Design notebook: a 66-residue minibinder against a putative alkaline-shock protein

The target was a putative alkaline-shock protein from the Bacillus cereus group, possibly one domain of it.

Target sequence: MEINSNHGKIEVTEDVIAQMAGNIVMSIPGIVGMVSVKRIKDGVAELLKREQYQKGIVILKNEDGIDLRLHVVMVSGMRLVDIAANVQNQVYEQMGQFGLQINQVHVCIEGIQIQG

Starting binder sequence: MMKYFKGLFEDGYLVMAEYNEDGEPTRLFILNDKDEIIKEKEYPAGEFEDEDELLEAMEELLKELQ

Backbone model:
Amino acid sequence: MEINSNHGKIEVTEDVIAQMAGNIVMSIPGIVGMVSVKRIKDGVAELLKREQYQKGIVILKNEDGIDLRLHVVMVSGMRLVDIAANVQNQVYEQMGQFGLQINQVHVCIEGIQIQG
Amino acid sequence: MMKYFKGLFEDGYLVMAEYNEDGEPTRLFILNDKDEIIKEKEYPAGEFEDEDELLEAMEELLKELQ
Repeated sequence: MEINSNHGKIEVTEDVIAQMAGNIVMSIPGIVGMVSVKRIKDGVAELLKREQYQKGIVILKNEDGIDLRLHVVMVSGMRLVDIAANVQNQVYEQMGQFGLQINQVHVCIEGIQIQG
Repeated sequence: MMKYFKGLFEDGYLVMAEYNEDGEPTRLFILNDKDEIIKEKEYPAGEFEDEDELLEAMEELLKELQ
């Protein structure tokens, strides 16, 4: 994906896009971690390490830019809708500031960490 | 301890699918901005063949609010 700057074009790979989005997601209170989109249905969600965040992010290219789908685990005890909205807003805003044309940010919850 | 859910955040609502012990989604519900359940629907185990069918049902449930 190319972005324009006042000095020309910058080529941004999908791995960089995914890593940027993942770093933003992990900065948001209430996010436990990210999980792989290729999860096998075995009843276990394995949290991704920082170098693996791209496995929990789907990048969809369309006419107006890109859509991001983020696969996360949230903590119980915080308002889940607030966490989700914050993820969506922060990813959209911060990546847009880097010049990426973000159309939609989809937040997909894959699990809730429950405190005993 | 982690419990399996599938959630979609759309239009200010969180649409959730709760998985049973066998790893099958059997309950869909929608949370408003106060984390209150404003709509829910139960399904028999095996109702959804794949994730795409589940996601369609979740989006359909959301459309019923509008």

Every structure and every outcome below was computed, not measured, so "better" and "worse" describe predictions about binding.

The first design carried Y4→W plus F5→Y, neighboring substitutions in the binder's first strand. It ranked far higher than the start and became the best design so far. Y4 had packed on target R39, G43, V44 and A45; W4 gave up R39 but added V35 and G111. F5 had packed on target I112, and Y5 kept that while its backbone bonded to R39 and paired with the backbone of E110. The added backbone pairing may have helped, but the two substitutions were not separated.

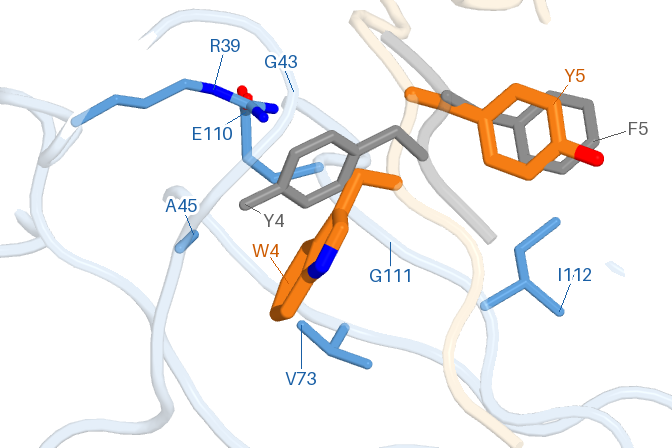
Y4→W and F5→Y beside target residues R39, G43, A45, V73, E110, G111 and I112, with the old side chains gray, the new ones orange and the target's residues blue. The close-ups each come from a single predicted structure, whose polar contacts are dashed; the description keeps to bonds found in a majority of the models.

Next came G12→V plus D33→H, both in binder loops. This design ranked lower and was set aside. G12 had only grazed target V81, and V12 did the same; D33 and H33 both lay lightly against R79, V81 and D82. Swapping an acid for a largely neutral ring near the positive R79 may have cost something, but the contacts hardly changed and explain little.

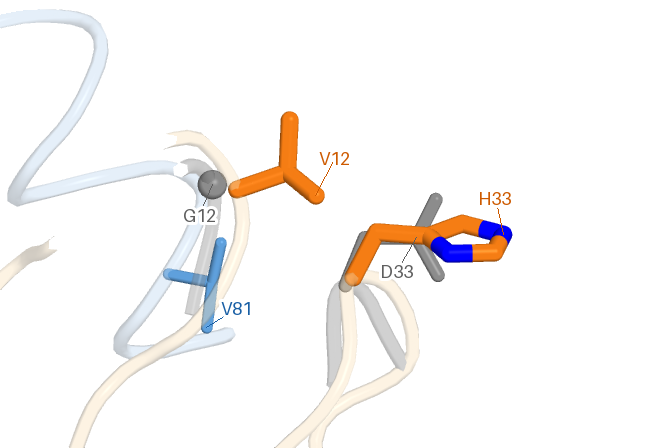
G12→V and D33→H, with target residue V81.

M1→Q was then paired with L31→E. The pair was predicted to impair binding, so the best design so far stood. Q1, in the leading loop, kept M1's backbone pairing with target I114. At position 31, in the third strand, both side chains only brushed L80 and V81. An acid beside those two hydrophobic residues is a plausible cause, though W4 also lost its packing on G43.

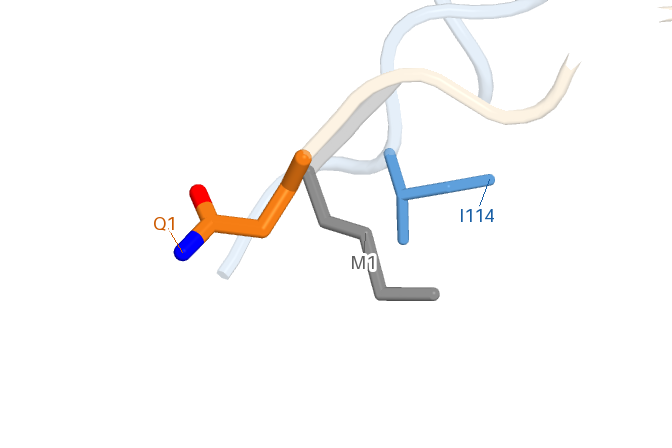
M1→Q, with target residue I114.

The following design combined W4→R with L31→M. It was predicted to be tolerated, ranking about level with the best design so far, which was kept. W4 had packed on target V35, G43, V44, A45 and G111, whereas R4 made only light contact with I40, G43, E110 and G111. M31 packed on L80, which L31 had merely brushed. That gain may have offset the lost aromatic packing.

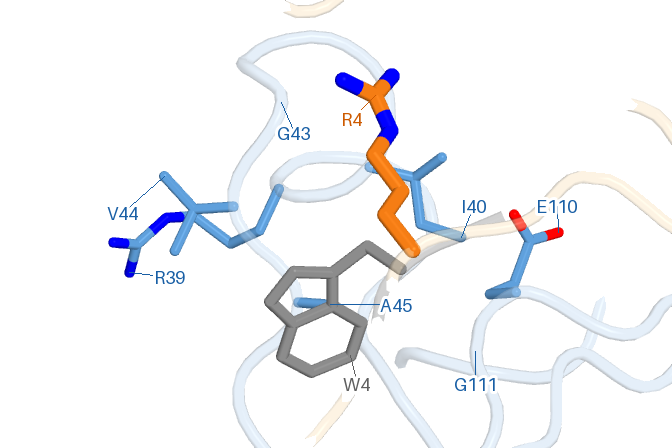
W4→R, with target residues R39, I40, G43, V44, A45, E110 and G111.

M1→V plus Y5→M was tried next. The design ranked lower and was not carried forward. V1 preserved the backbone pairing with target I114. M5 still packed on I112 and paired with the backbone of E110, but the backbone bond to R39 was gone. Losing the aromatic ring at position 5 may have mattered; elsewhere, F9 lost V107 and Y19 lost G43.

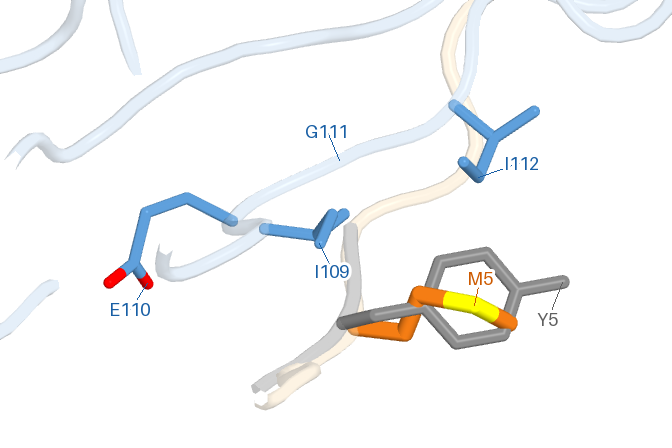
Y5→M, with target residues I109, E110, G111 and I112.

F9→H and D35→E were made together. The result was predicted to be badly damaging, and the earlier design was retained. In the first strand, F9 had packed on target A84, A85, Q88 and V107 and paired with V107's backbone. D35, in a loop, had packed on R79 and L80, its side chain bonding to the backbone of L80 and V81. The prediction did not settle on a reliable arrangement for the new side chains. Histidine's more polar ring probably suits the largely hydrophobic patch under F9 less well.

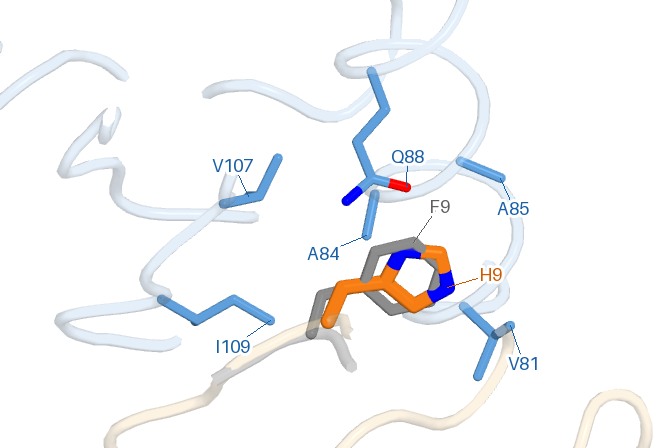
F9→H, with target residues V81, A84, A85, Q88, V107 and I109.

The next pair was M2→G and D33→K. This design ranked far lower and was dropped. M2, in the first strand, had packed on target V73 and Q113; G2 held no lasting contact. The backbone pairings of M1 with I114 and K3 with I112 disappeared too. Glycine has no side chain to fill the space, a likely contributor, while K33 touched R79, V81 and D82 as lightly as D33 had.

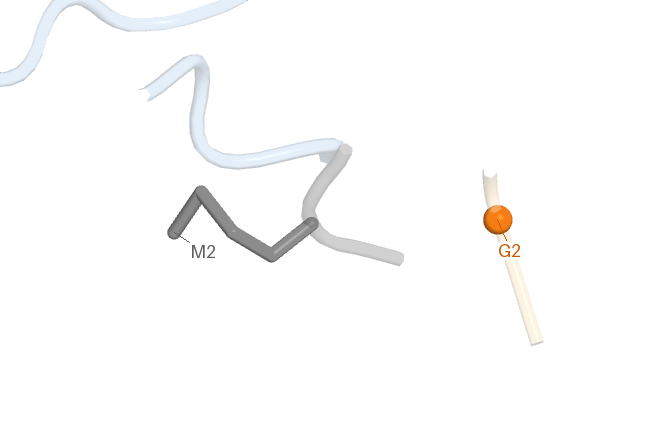
M2→G, with the old binder laid onto the new pose and no target residue close enough to be drawn.

M2→H was then joined with Y5→L. Binding was predicted to be severely impaired, leaving the best design so far unchanged. M2's packing on target V73 and Q113 was at stake, as were Y5's packing on I112 and its backbone bonds to R39 and E110. No trustworthy new contacts could be read. Histidine is more polar than methionine, and leucine lacks tyrosine's ring; either could have contributed.

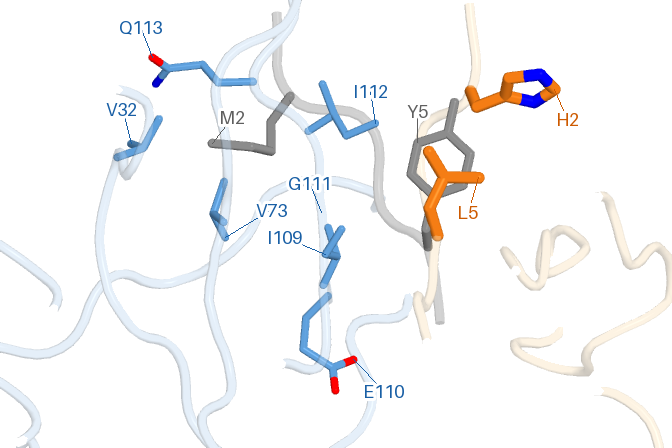
M2→H and Y5→L, with target residues V32, V73, I109, E110, G111, I112 and Q113.

L14→M, in the second strand, was paired with G23→N in a loop. The design ranked far lower and was rejected. M14 packed on the same target residues as L14: L80, V81 and I109. N23 packed on D42, where G23 had only grazed D42 and G43. F9 exchanged its contact with V107 for one with V81. These modest shifts do not explain so large a drop.

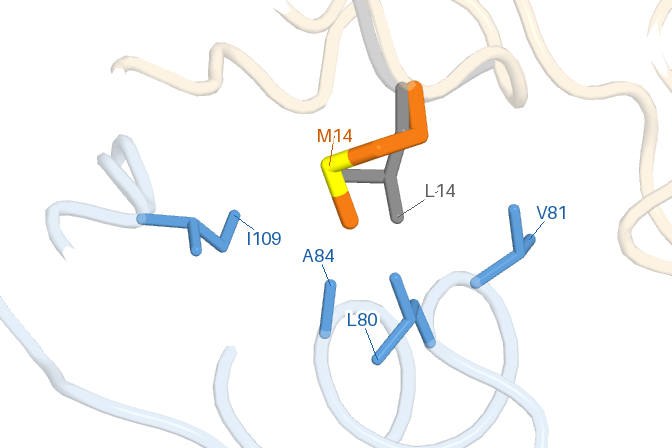
L14→M, with target residues L80, V81, A84 and I109.

Then F9→V was combined with L14→F. The pair was predicted to be highly damaging and was not kept. F9 had covered target A84, A85, Q88 and V107, while L14 had covered L80, V81 and I109. The new contacts could not be placed with confidence. Valine is much smaller than phenylalanine and may have left the first of these patches underfilled; F14's added bulk is another possible problem.

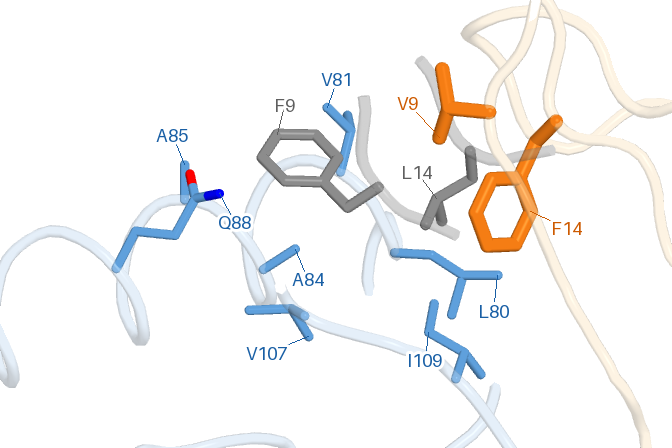
F9→V and L14→F, with target residues L80, V81, A84, A85, Q88, V107 and I109.

Three substitutions followed together: W4→L, G7→L and L31→W. The design ranked far below the best so far, which remained in place. W4 had packed broadly around target G43 and A45, G7 had paired with I109 through its backbone, and L31 had brushed L80 and V81. The new arrangement was too uncertain to interpret. A bulky side chain at position 7 may have crowded the strand, but three simultaneous changes leave the cause open.

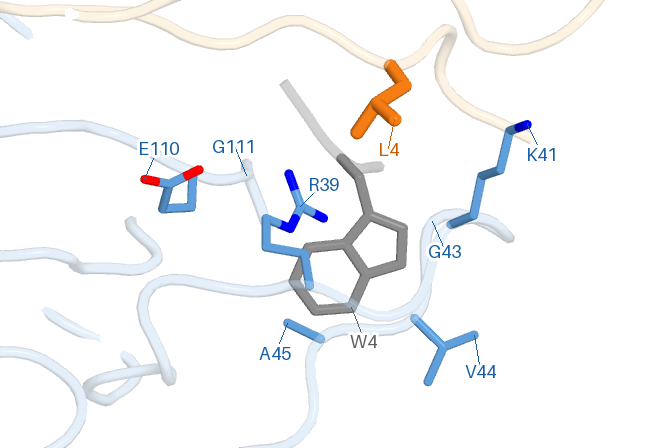
W4→L, with target residues R39, K41, G43, V44, A45, E110 and G111.

G7→V plus F9→I again altered the first strand. Binding was predicted to be much impaired, so neither substitution was carried forward. G7's backbone had paired with target I109; F9 had packed on A84, A85, Q88 and V107. No dependable replacement contacts emerged. Extra bulk at 7 and the loss of an aromatic ring at 9 are both reasonable suspects.

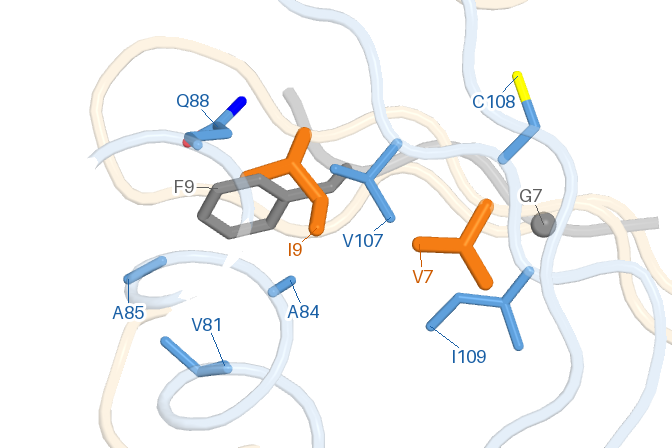
G7→V and F9→I, with target residues V81, A84, A85, Q88, V107, C108 and I109.

M2→I was next made with W4→R. This design was predicted to improve binding and became the new best design so far. I2 kept M2's packing on target V73 and Q113 and added A45, L47 and G111. R4 surrendered much of W4's packing but held G43, and its side chain bonded to the backbone of I40. The wider hydrophobic contact of I2 may have helped, although the pair's effects were not isolated.

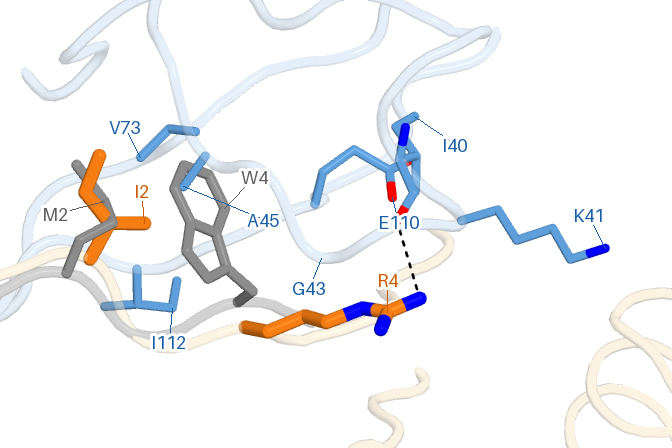
M2→I and W4→R, with target residues I40, K41, G43, A45, V73, E110 and I112.

To that design were added M1→S and E24→F, both in loops. The combination ranked higher and was carried forward. S1 retained the backbone pairing with target I114, while neither E24 nor F24 had a lasting target contact. The contacts therefore do not explain the gain.

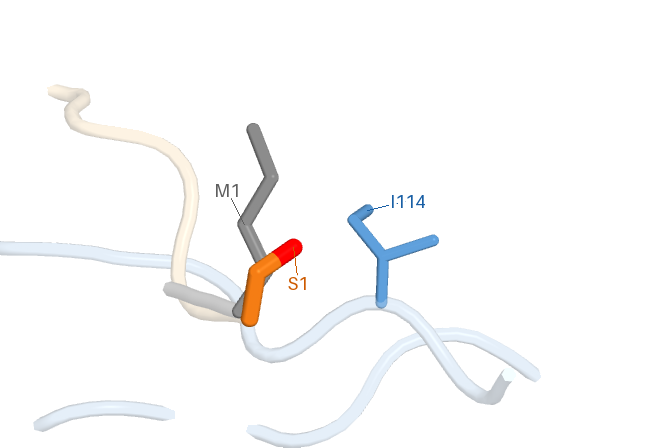
M1→S, with target residue I114.

R4→S and F9→L came next. The design was predicted to be strongly damaging and was discarded. S4's side chain bonded to the backbone of target G43, on which R4 had packed. L9 held A84 and A85 but lost Q88 and the backbone pairing with V107. Leucine's smaller, non-aromatic side chain may have filled this patch less well, though the loss of arginine's reach could also have contributed.

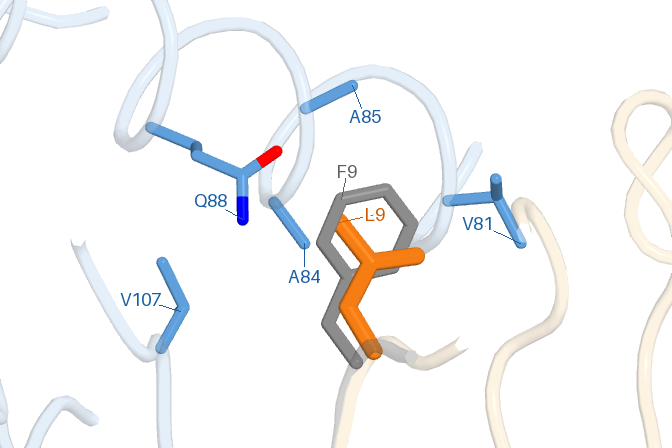
F9→L, with target residues V81, A84, A85, Q88 and V107.

G23→N, E49→K and L62→F were introduced together. They were predicted to be advantageous as a set, and all three were kept in the new best design so far. N23, in a loop, lightly touched target D42 and G43, where G23 had no lasting contact. K49, in another loop, and F62, in the first helix, did not contact the target, nor had their predecessors. N23's light touch seems too little to account for the gain.

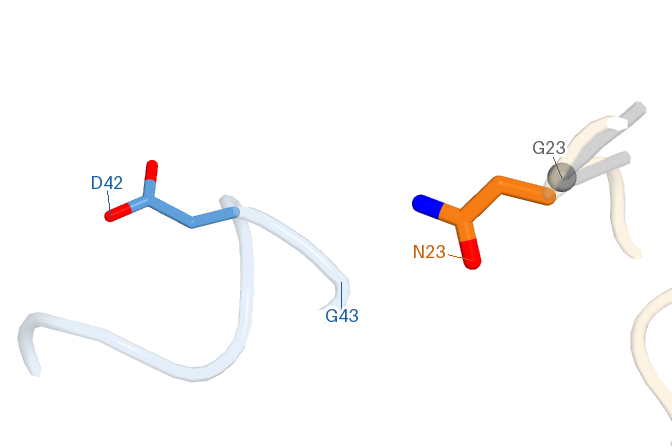
G23→N, with target residues D42 and G43.

K3→E was then combined with D35→V. The design ranked lower, and the best so far was unchanged. E3 kept the backbone pairing with target I112 and packed on I114. V35 still packed on R79 but lost L80 and the side-chain bonds to the backbone of L80 and V81. Valine's nonpolar side chain cannot replace those bonds, a likely cost, but reversing the charge at position 3 may also have mattered.

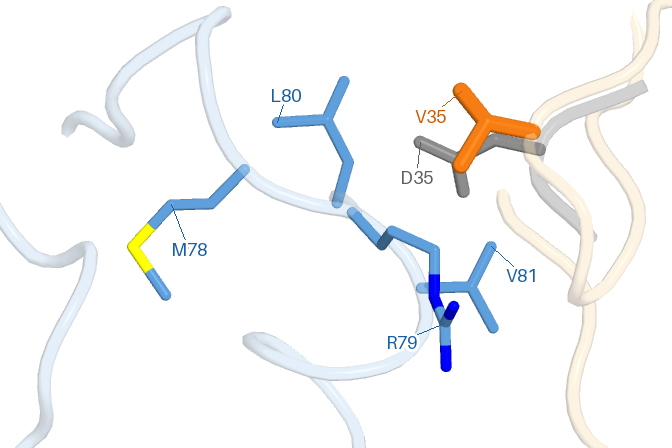
D35→V, with target residues M78, R79, L80 and V81.

Finally, I2→Y was paired with D33→E. It was predicted to be tolerated, with essentially no change in rank, and was not carried forward. Y2 kept I2's contacts with target L47, V73, G111 and Q113, added V35 and A45, and bonded through its side chain to A45's backbone. E33's backbone bonded to R79, but S1 lost its pairing with I114. These gains and losses may have balanced.

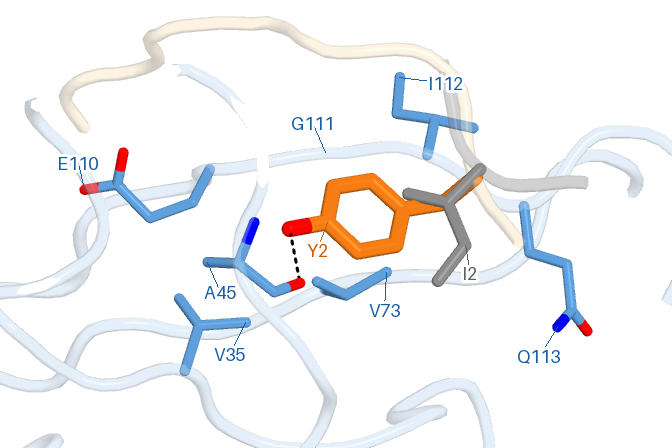
I2→Y, with target residues V35, A45, V73, E110, G111, I112 and Q113.

The overall best was therefore the design completed by G23→N, E49→K and L62→F, which ranked far higher than the start. It also carried S1, I2, R4, Y5 and F24.

Final binder sequence: SIKRYKGLFEDGYLVMAEYNEDNFPTRLFILNDKDEIIKEKEYPAGEFKDEDELLEAMEELFKELQ

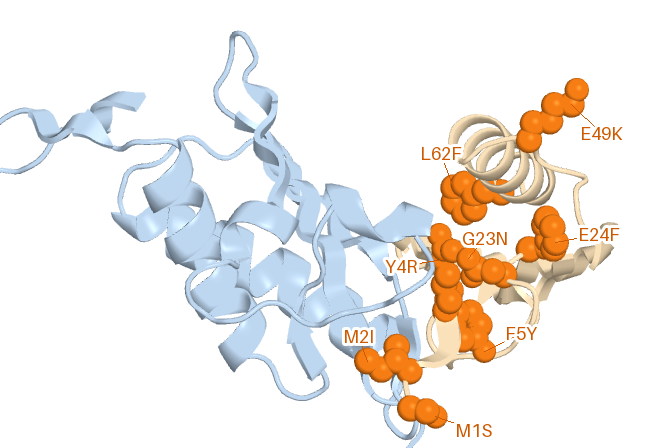
The whole final complex, with the target pale blue, the binder pale orange and the side chains that differ from the start shown as orange spheres.

For this target, the predictions favor a binder whose first strand pairs, backbone to backbone, with the target stretch from V107 to I114. Position 9 carries the clearest preference: F9 packs on A84, A85 and Q88, and every design replacing it with H, V, I or L ranked far lower, though always alongside another change. Position 2 favors a sizable side chain that can cover V73 and Q113: I was in an improved design and Y was tolerated, while designs with G or H fared far worse. At position 5, Y is favored over M or L, again with companions involved.

Position 4 accepts W or R, so an aromatic ring is not essential there; L and S appeared only in failed combinations. G7 is best left small, L14 left as leucine facing L80, V81 and I109, and D35 left able to bond to the backbone of L80 and V81, although none of these was tested alone. K6 was never changed, and its predicted salt bridge with E110 is a sensible feature to keep. The predictions advise against shrinking or polarizing the hydrophobic contacts at positions 2 and 9, or adding bulk at position 7. The gains that came with changes at 1, 23, 24, 49 and 62 have no clear contact-based explanation and should not be turned into rules.